The target is a dinitrogenase iron-molybdenum cofactor biosynthesis domain-containing protein from Gammaproteobacteria.

Target sequence: MELPDVERIGFGVIADKDEHAPVFSHSDRFWIVDLKRRKEVIWSEYRDNPYVQTCKEKYPNPSAIGDHPCDEELEIYRKIGEMLKDCKYVSGQNFGNYAADALEAAGTEAMMNFSHQPQEWVDSLIEARGYAGYRD

Starting binder sequence: MTLREALEELGVSDDVIDRAVDAVENYEDKSLKDIIDTFEEVVKEAADINPDLAFIMMAFIIRLKKLSDLSDDTKKELLVKAMKFKFEGERFN

Here is the predicted structure of the unmutated complex.
């Protein structure tokens, strides 16, 4: 099984890469990294979340399955998914159901993880390279 | 989709599926080590069909082991929550 060359991973963050956002749609920004051969970060950038104030003020408790979110809330999640559709994975501590669905509809995979800092998750991904049975 | 159905689609053997379903349903009665061992077996068996998912699951297990300030009971709860999120579509806040 061959290692992938470059995988793009998005993180919802508060201010910067030092703080993984507790609620994904309330991220101030998205930290985007390129992980080369599951070994090292070779590039990163930030993408501002233009919807953060709206999400915090109007949707402080993101909709769960069984809720009927309004068209505006759903459109915001679709647009966030569009912003992140180049990511193979998108990491968050907590996702509202419709935010996670929007990410997956955009072609990325929502990943719940409990790291307070995105770097802790990146380190675990790099270490997982040695345990998953991949060969150089 | 149920955990069982999801693991069947990943090609996980019936014996490992039975243990994984039991681990999620009855985690309070099981040691953290037994639950982690079970999901490491899931990772190993799923790797042929979905190697990227196996990679992500292993990274999660590695991260969980490194949370040294959390009790075994808390780690079991987090692992079960993550499996339900990933395989059954449950969202938790």
């Amino acid at each position: 099984m061959e290692l992938p060359d470059v995988e793009r991973i998005g993180f919802g963050v508060i201010a910067d890469k030092d703080e993984h956002a507790p609620v994904f749609s309330h991220s101030d920004r998205f930290w985007i990294v390129d992980l080369k051969r599951r070994k090292e970060v070779i590039w990163s950038e930030y993408r501002d979340n233009p919807y953060v104030q709206t999400c915090k003020e109007k949707y402080p408790n993101p909709s769960a399955i069984g809720d009927h979110p309004c068209d505006e809330e759903l459109e915001i999640y679709r647009k966030i998914g569009e912003m992140l559709k180049d990511c193979k994975y998108v990491s968050g501590q907590n996702f509202g159901n419709y935010a996670a669905d929007a990410l997956e509809a955009a072609g990325t995979e929502a990943m719940m993880n409990f790291s307070h800092q995105p770097q802790e998750w990146v380190d675990s991904l790099i270490e997982a390279r040695g345990y998953a049975g991949y060969r150089d | 989709m149920t955990l069982r159905e999801a693991l069947e689609e990943l090609g996980v053997s019936d014996d490992v599926i039975d243990r994984a379903v039991d681990a999620v349903e009855n985690y309070e009665d099981k040691s953290l080590k037994d639950i982690i061992d079970t999901f490491e077996e899931v990772v190993k068996e799923a790797a042929d069909i979905n190697p990227d998912l196996a990679f992500i699951m292993m990274a999660f297990i590695i991260r969980l082991k490194k949370l040294s300030d959390l009790s075994d009971d808390t780690k079991k709860e987090l692992l079960v929550k993550a499996m339900k999120f990933k395989f059954e579509g449950e969202r938790f806040n």

All structures and binding effects described here are computed predictions, not measurements.

## Mutant 1

After F to W at binder position 55, how well does this binder bind?

Result: Probably better than before. On the binder's helix 4, F55 rests against the target's R38, L125 and A128. W55 keeps these, reaches target E7 and L35, and hydrogen-bonds to the L125 backbone. The larger ring likely fills the site better, and its NH is a donor that F lacks. This mutant becomes the parent.

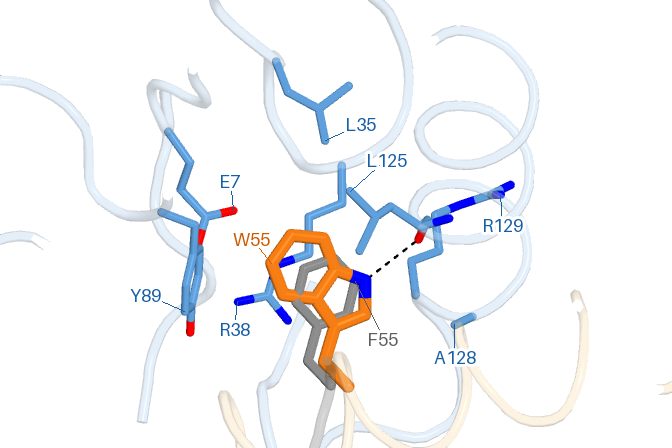
F to W at position 55 near target E7, L35, R38, L125 and A128, with the old side chain gray, the new one orange and target residues blue. In every panel, a dashed line is a polar contact in that particular model; only those that persist from model to model count as bonds in the text.

## Mutant 2

Do A to I at position 59 and F to S at position 85 affect how the binder binds?

Result: They seem to: predicted binding weakens greatly, and the parent stays. I59 meets the same target residues as A59 (W121, S124 and L125), so its bulk may only crowd them. On helix 5, S85 loses the ring's contacts with target F95, A110 and M112. Either edit could be responsible.

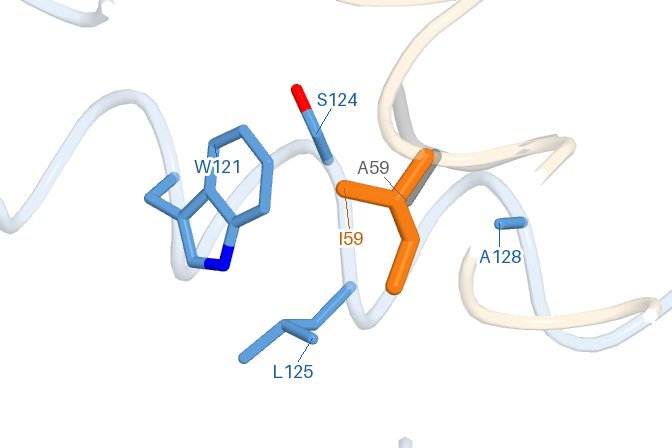
A to I at position 59, beside target W121, S124, L125 and A128.

## Mutant 3

In what direction, if any, would D to E at position 48 and F to S at position 60 move binding?

Result: No direction; predicted binding stays put, as does the parent. D48, on helix 3, only grazes target M1 and G133, and E48 has no lasting contact. F60 lies against target N113, F114 and W121, while S60 keeps only W121. New contacts, from binder W55 to target Y89 and binder A82 to target F114, may compensate.

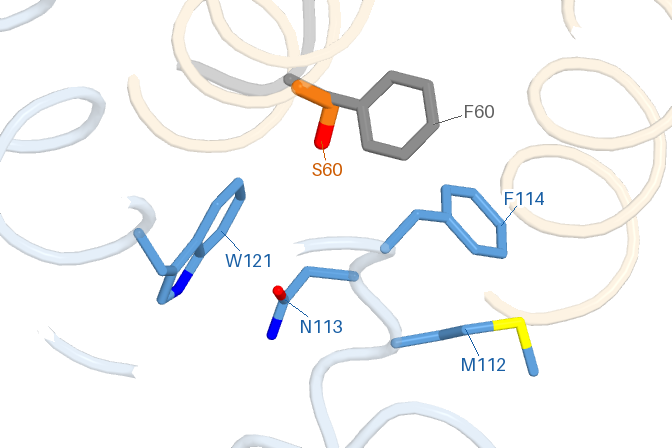
F to S at position 60, with target M112, N113, F114 and W121.

## Mutant 4

In which direction does K to N at position 66 push binding?

Result: Nowhere, by prediction, so the parent is kept. K66, on helix 4, forms a salt bridge with target E127, which the shorter, neutral N66 only brushes. The bridge seems dispensable, perhaps because water competes for both charges.

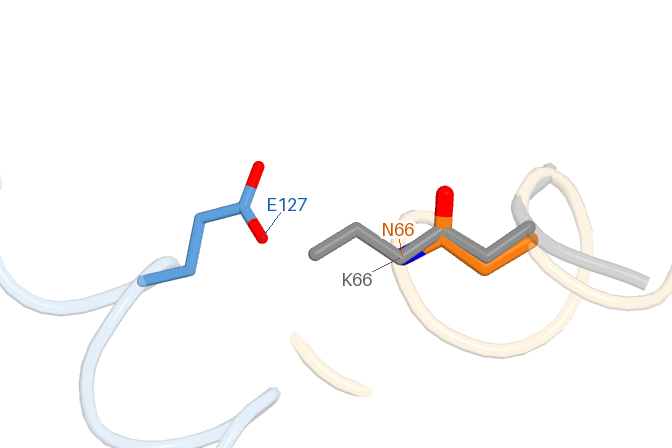
K to N at position 66, near target E127.

## Mutant 5

Is the mutant with N to T at position 93 a stronger or weaker binder than the parent?

Result: Neither; it is predicted to be about on par and is not kept. This is the binder's last residue, and neither side chain settles against the target. A backbone hydrogen bond appears between binder A47 and target G133, without evident benefit.

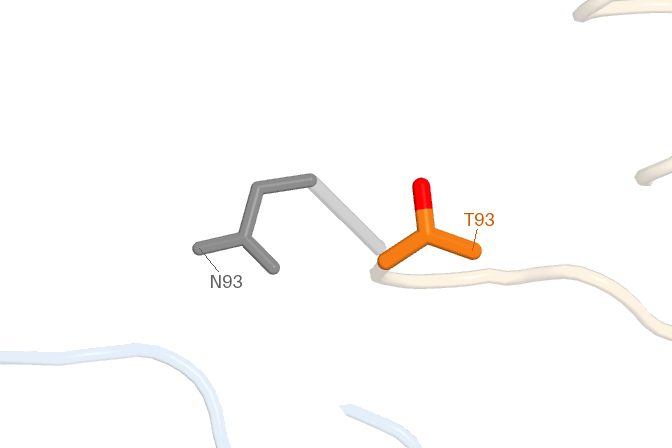
N to T at position 93, with the old binder laid onto the new pose and no target residue close enough to draw.

## Mutant 6

How would binding shift if the binder took on K to L at position 66?

Result: It would likely weaken, so the parent stands. L66 gives up the bridge to target E127 and finds no other partner, while binder D52 loses its packing against target Y134. Since N also lost the bridge without cost, the trouble may be a hydrophobic side chain left in polar surroundings.

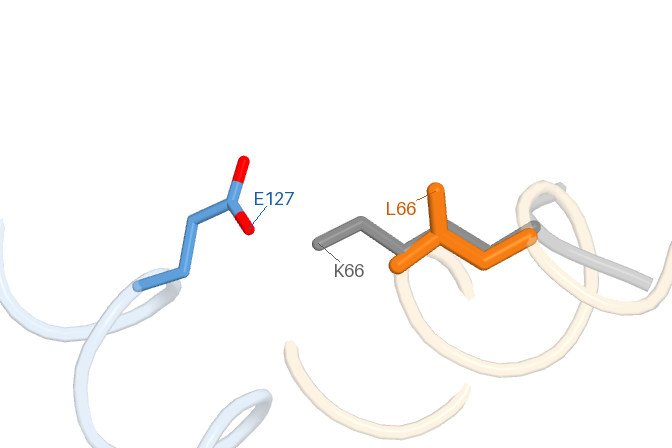
K to L at position 66, near target E127.

## Mutant 7

After F to S at position 60 alone, how well does this binder bind?

Result: Probably about as well as before, and the parent is unchanged. S60 again keeps target W121 but lets go of N113 and F114. Binder R63 loses its salt bridge with target E120 and settles against S115, while binder W55 reaches target Y89. The ring at position 60 appears optional.

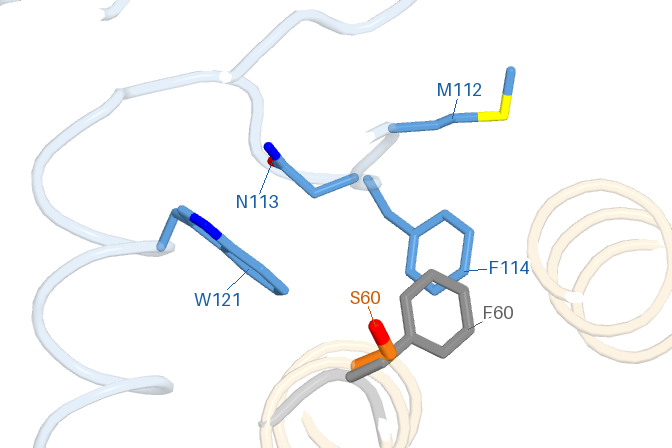
F to S at position 60, beside target M112, N113, F114 and W121.

## Mutant 8

Do D to S at position 48 and N to F at position 93 affect how the binder binds?

Result: They don't appear to in the prediction, and neither is kept. S48 skims target M1, much as D48 did. Where N93 had no partner, F93 lightly meets target S63, N94, F95 and G96, probably too loosely to bury its ring.

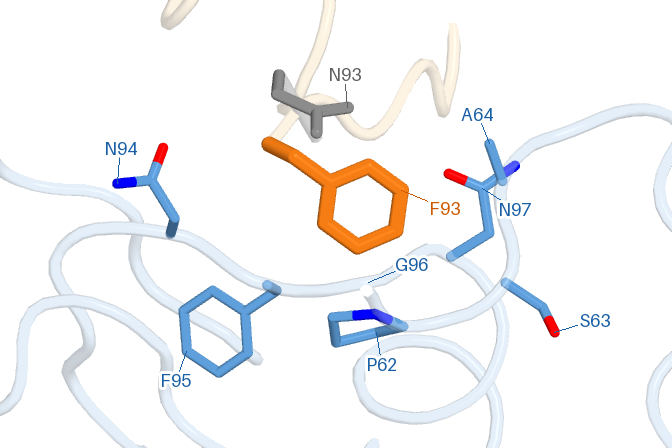
N to F at position 93, near target S63, N94, F95 and G96.

## Mutant 9

In what direction, if any, would F to L at position 60 and I to K at position 62 move binding?

Result: Downward, by prediction, so the parent remains. L60 preserves the ring's contacts with target N113, F114 and W121. I62 sits against target S124, E127 and A128; K62 trades S124 for Y131 and forms no salt bridge with E127. Since position 60 tolerates S, a charge in place of hydrophobic I62 is the likelier cause, though it is not tested alone.

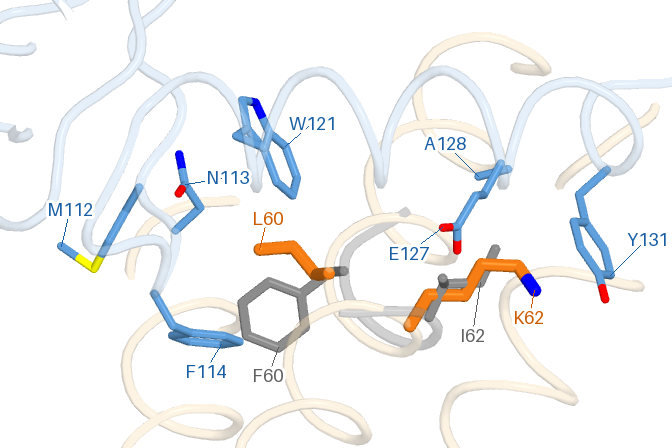
F to L at position 60 and I to K at position 62, with target F114, W121, E127, A128 and Y131.

## Mutant 10

In which direction do D to A at position 52 and L to F at position 78 push binding?

Result: Sharply downward in the model, and both are dropped. D52, on helix 4, lies near the like charge of target E7 but forms salt bridges with R38 and K88 and a hydrogen bond with Y134. A52 can make none of these bonds. On helix 5, F78 meets target F114 just as L78 did. The lost polar network is the natural suspect, but the pairing leaves that unproven.

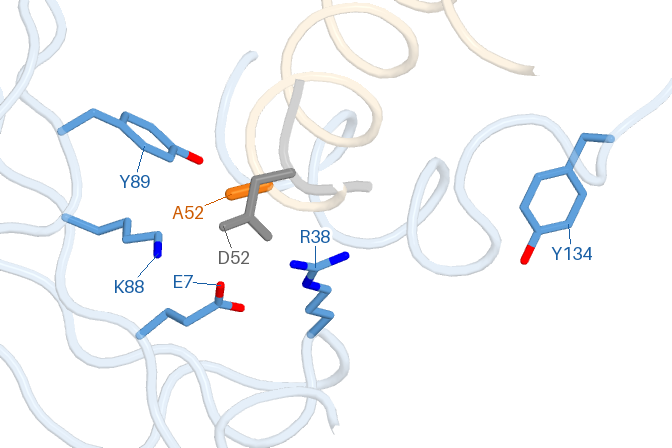
D to A at position 52, among target E7, R38, K88, Y89 and Y134.

## Mutant 11

Is the mutant with I to V at position 56 a stronger or weaker binder than the parent?

Result: Neither; predicted binding is about level, and the parent is retained. V56 keeps the contacts of I56 with target Y89 and M111 and adds W121. This hydrophobic patch seems to accept either branched side chain.

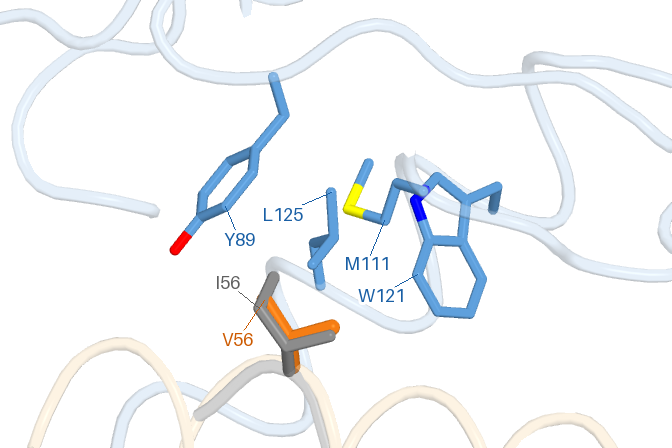
I to V at position 56, with target Y89, M111, W121 and L125.

## Mutant 12

How would binding shift if the binder took on A to L at position 59?

Result: It would likely weaken a great deal, so the parent stays. L59 touches target W121, S124 and L125, as A59 does, and the contacts alone don't explain the drop. Together with mutant 2, this suggests that a methyl group already fills the space between the binder and target helices.

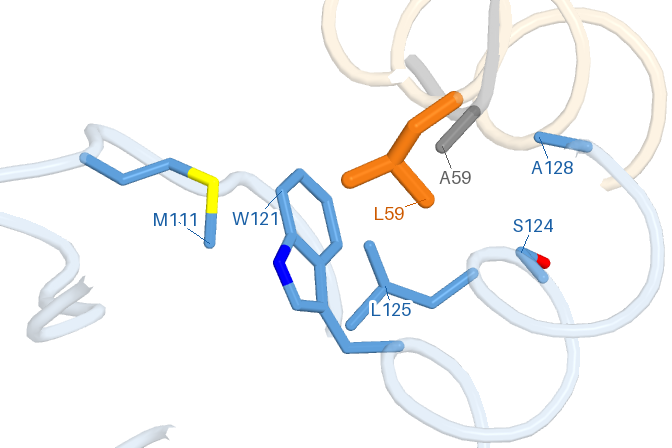
A to L at position 59, against target M111, W121, S124, L125 and A128.

## Mutant 13

After A to Y at position 54 and R to Q at position 63, how well does this binder bind?

Result: Probably less well than before, and neither edit is kept. A54 only grazes target Y131, whereas Y54 hydrogen-bonds to its backbone and rests against it and A132. Q63 replaces the bonds of R63 to target S115 and E120 with hydrogen bonds to N113 and the F114 backbone. Meanwhile, binder P51 loses target G133 and Y134, and binder D52 loses its hydrogen bond to Y134. Those losses may outweigh the gains, though neither edit can be singled out.

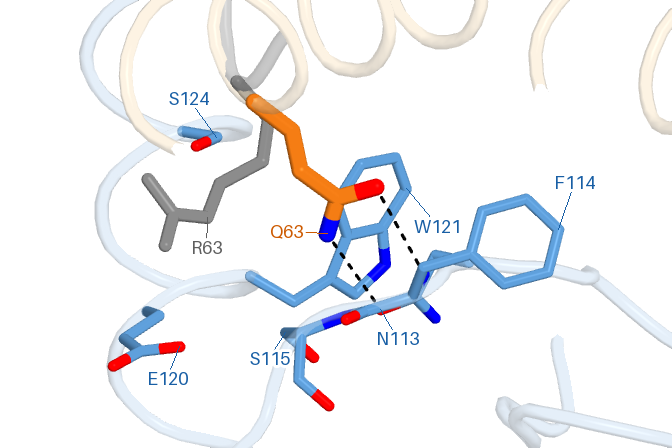
R to Q at position 63, near target N113, F114, S115, E120 and W121.

## Mutant 14

Do E to Q at position 45 and T to E at position 74 affect how the binder binds?

Result: They seem to: predicted binding improves, and this mutant becomes the parent. Neither position, on helices 3 and 5 respectively, holds a contact with the target before or after. Elsewhere, binder D69 gains a hydrogen bond to target H116, binder W55 reaches target Y89, and binder R63 leans on target S115 while losing its bridge to E120. The effect is presumably indirect and cannot be assigned to either edit.

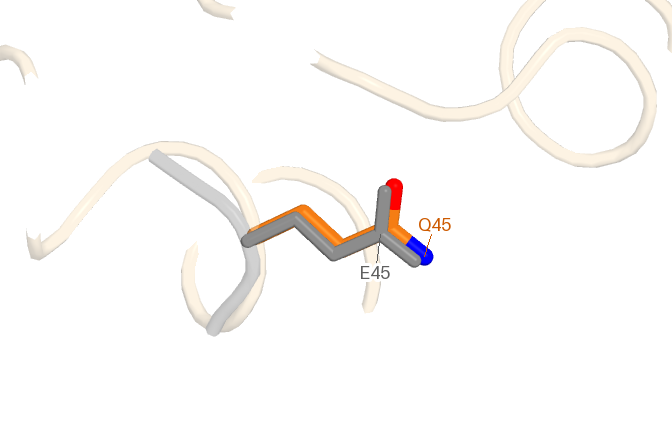
E to Q at position 45, with no target residue close enough to draw.

## Mutant 15

In what direction, if any, would L to V at position 78 and R to Y at position 91 move binding?

Result: Downward, as modelled, so the new parent holds. The smaller V78 still touches target F114. In the binder's tail, Y91 lies against target G96, N97 and A100 but loses the salt bridge from R91 to target D101. Either the missing charge pair or a looser fit at F114 could account for the decline.

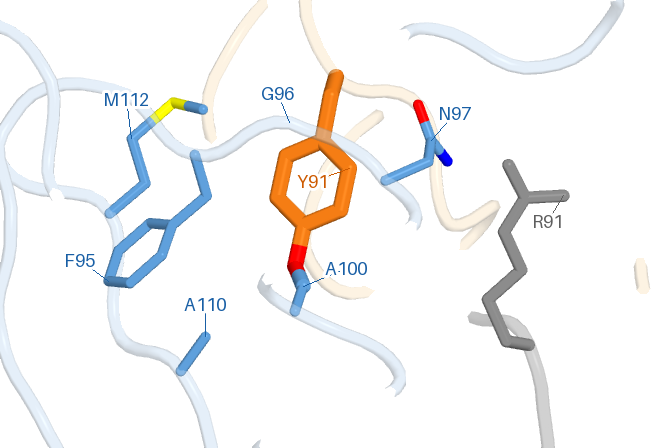
R to Y at position 91, with the old binder laid onto the new pose, near target G96, N97 and A100.

## Mutant 16

In which direction do F to Y at position 60 and L to Q at position 67 push binding?

Result: Downward in the prediction, and both are set aside. Y60 keeps target F114 and W121 but loses N113. Loop residue L67 brushes target F114 and H116, while Q67 rests on F114 alone. Hydrogen bonds from binder D69 to target H116 and binder K81 to target N94 disappear. Rearrangement around F114 may be the cost, with neither edit isolated.

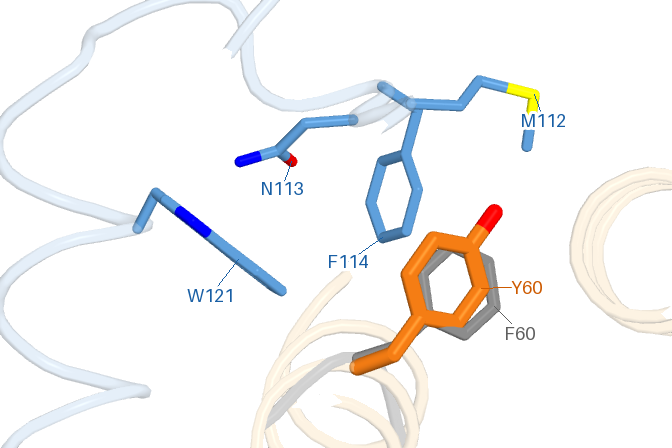
F to Y at position 60, beside target M112, N113, F114 and W121.

## What the predictions favor

The best design is mutant 14, which carries E to Q at position 45, F to W at position 55 and T to E at position 74. It is predicted to bind far better than the starting binder, with a confidently modelled interface.

Final binder sequence: MTLREALEELGVSDDVIDRAVDAVENYEDKSLKDIIDTFEEVVKQAADINPDLAWIMMAFIIRLKKLSDLSDDEKKELLVKAMKFKFEGERFN

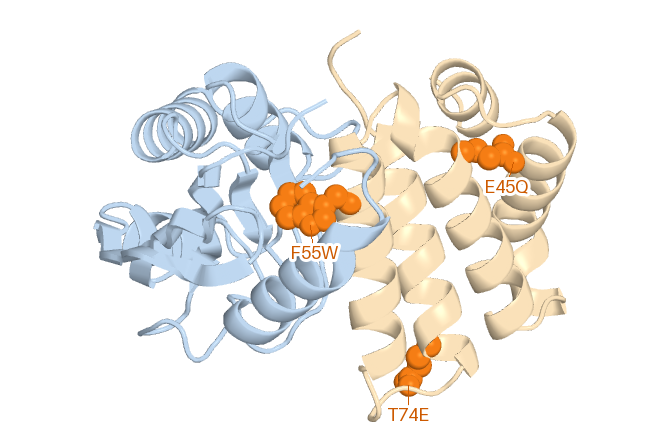
The final complex, with the target pale blue, the binder pale orange and side chains that differ from the start as orange spheres.

The predictions favor an interface carried by the binder's helix 4, supported by helix 5. The clearest preferences are W at position 55, packing widely and bonding to the target's L125 backbone, and a small A at position 59, facing target W121, S124 and L125. Position 56 accepts I or V, position 60 accepts F or S, and position 66 accepts K or N.

Paired edits suggest, less firmly, keeping binder D52 against target R38 and K88, hydrophobic I62 against target A128, aromatic F85 against target F95 and M112, and R91 near target D101. The predictions argue against bulk at position 59, L at position 66, and new contacts that come at the expense of those around target Y134.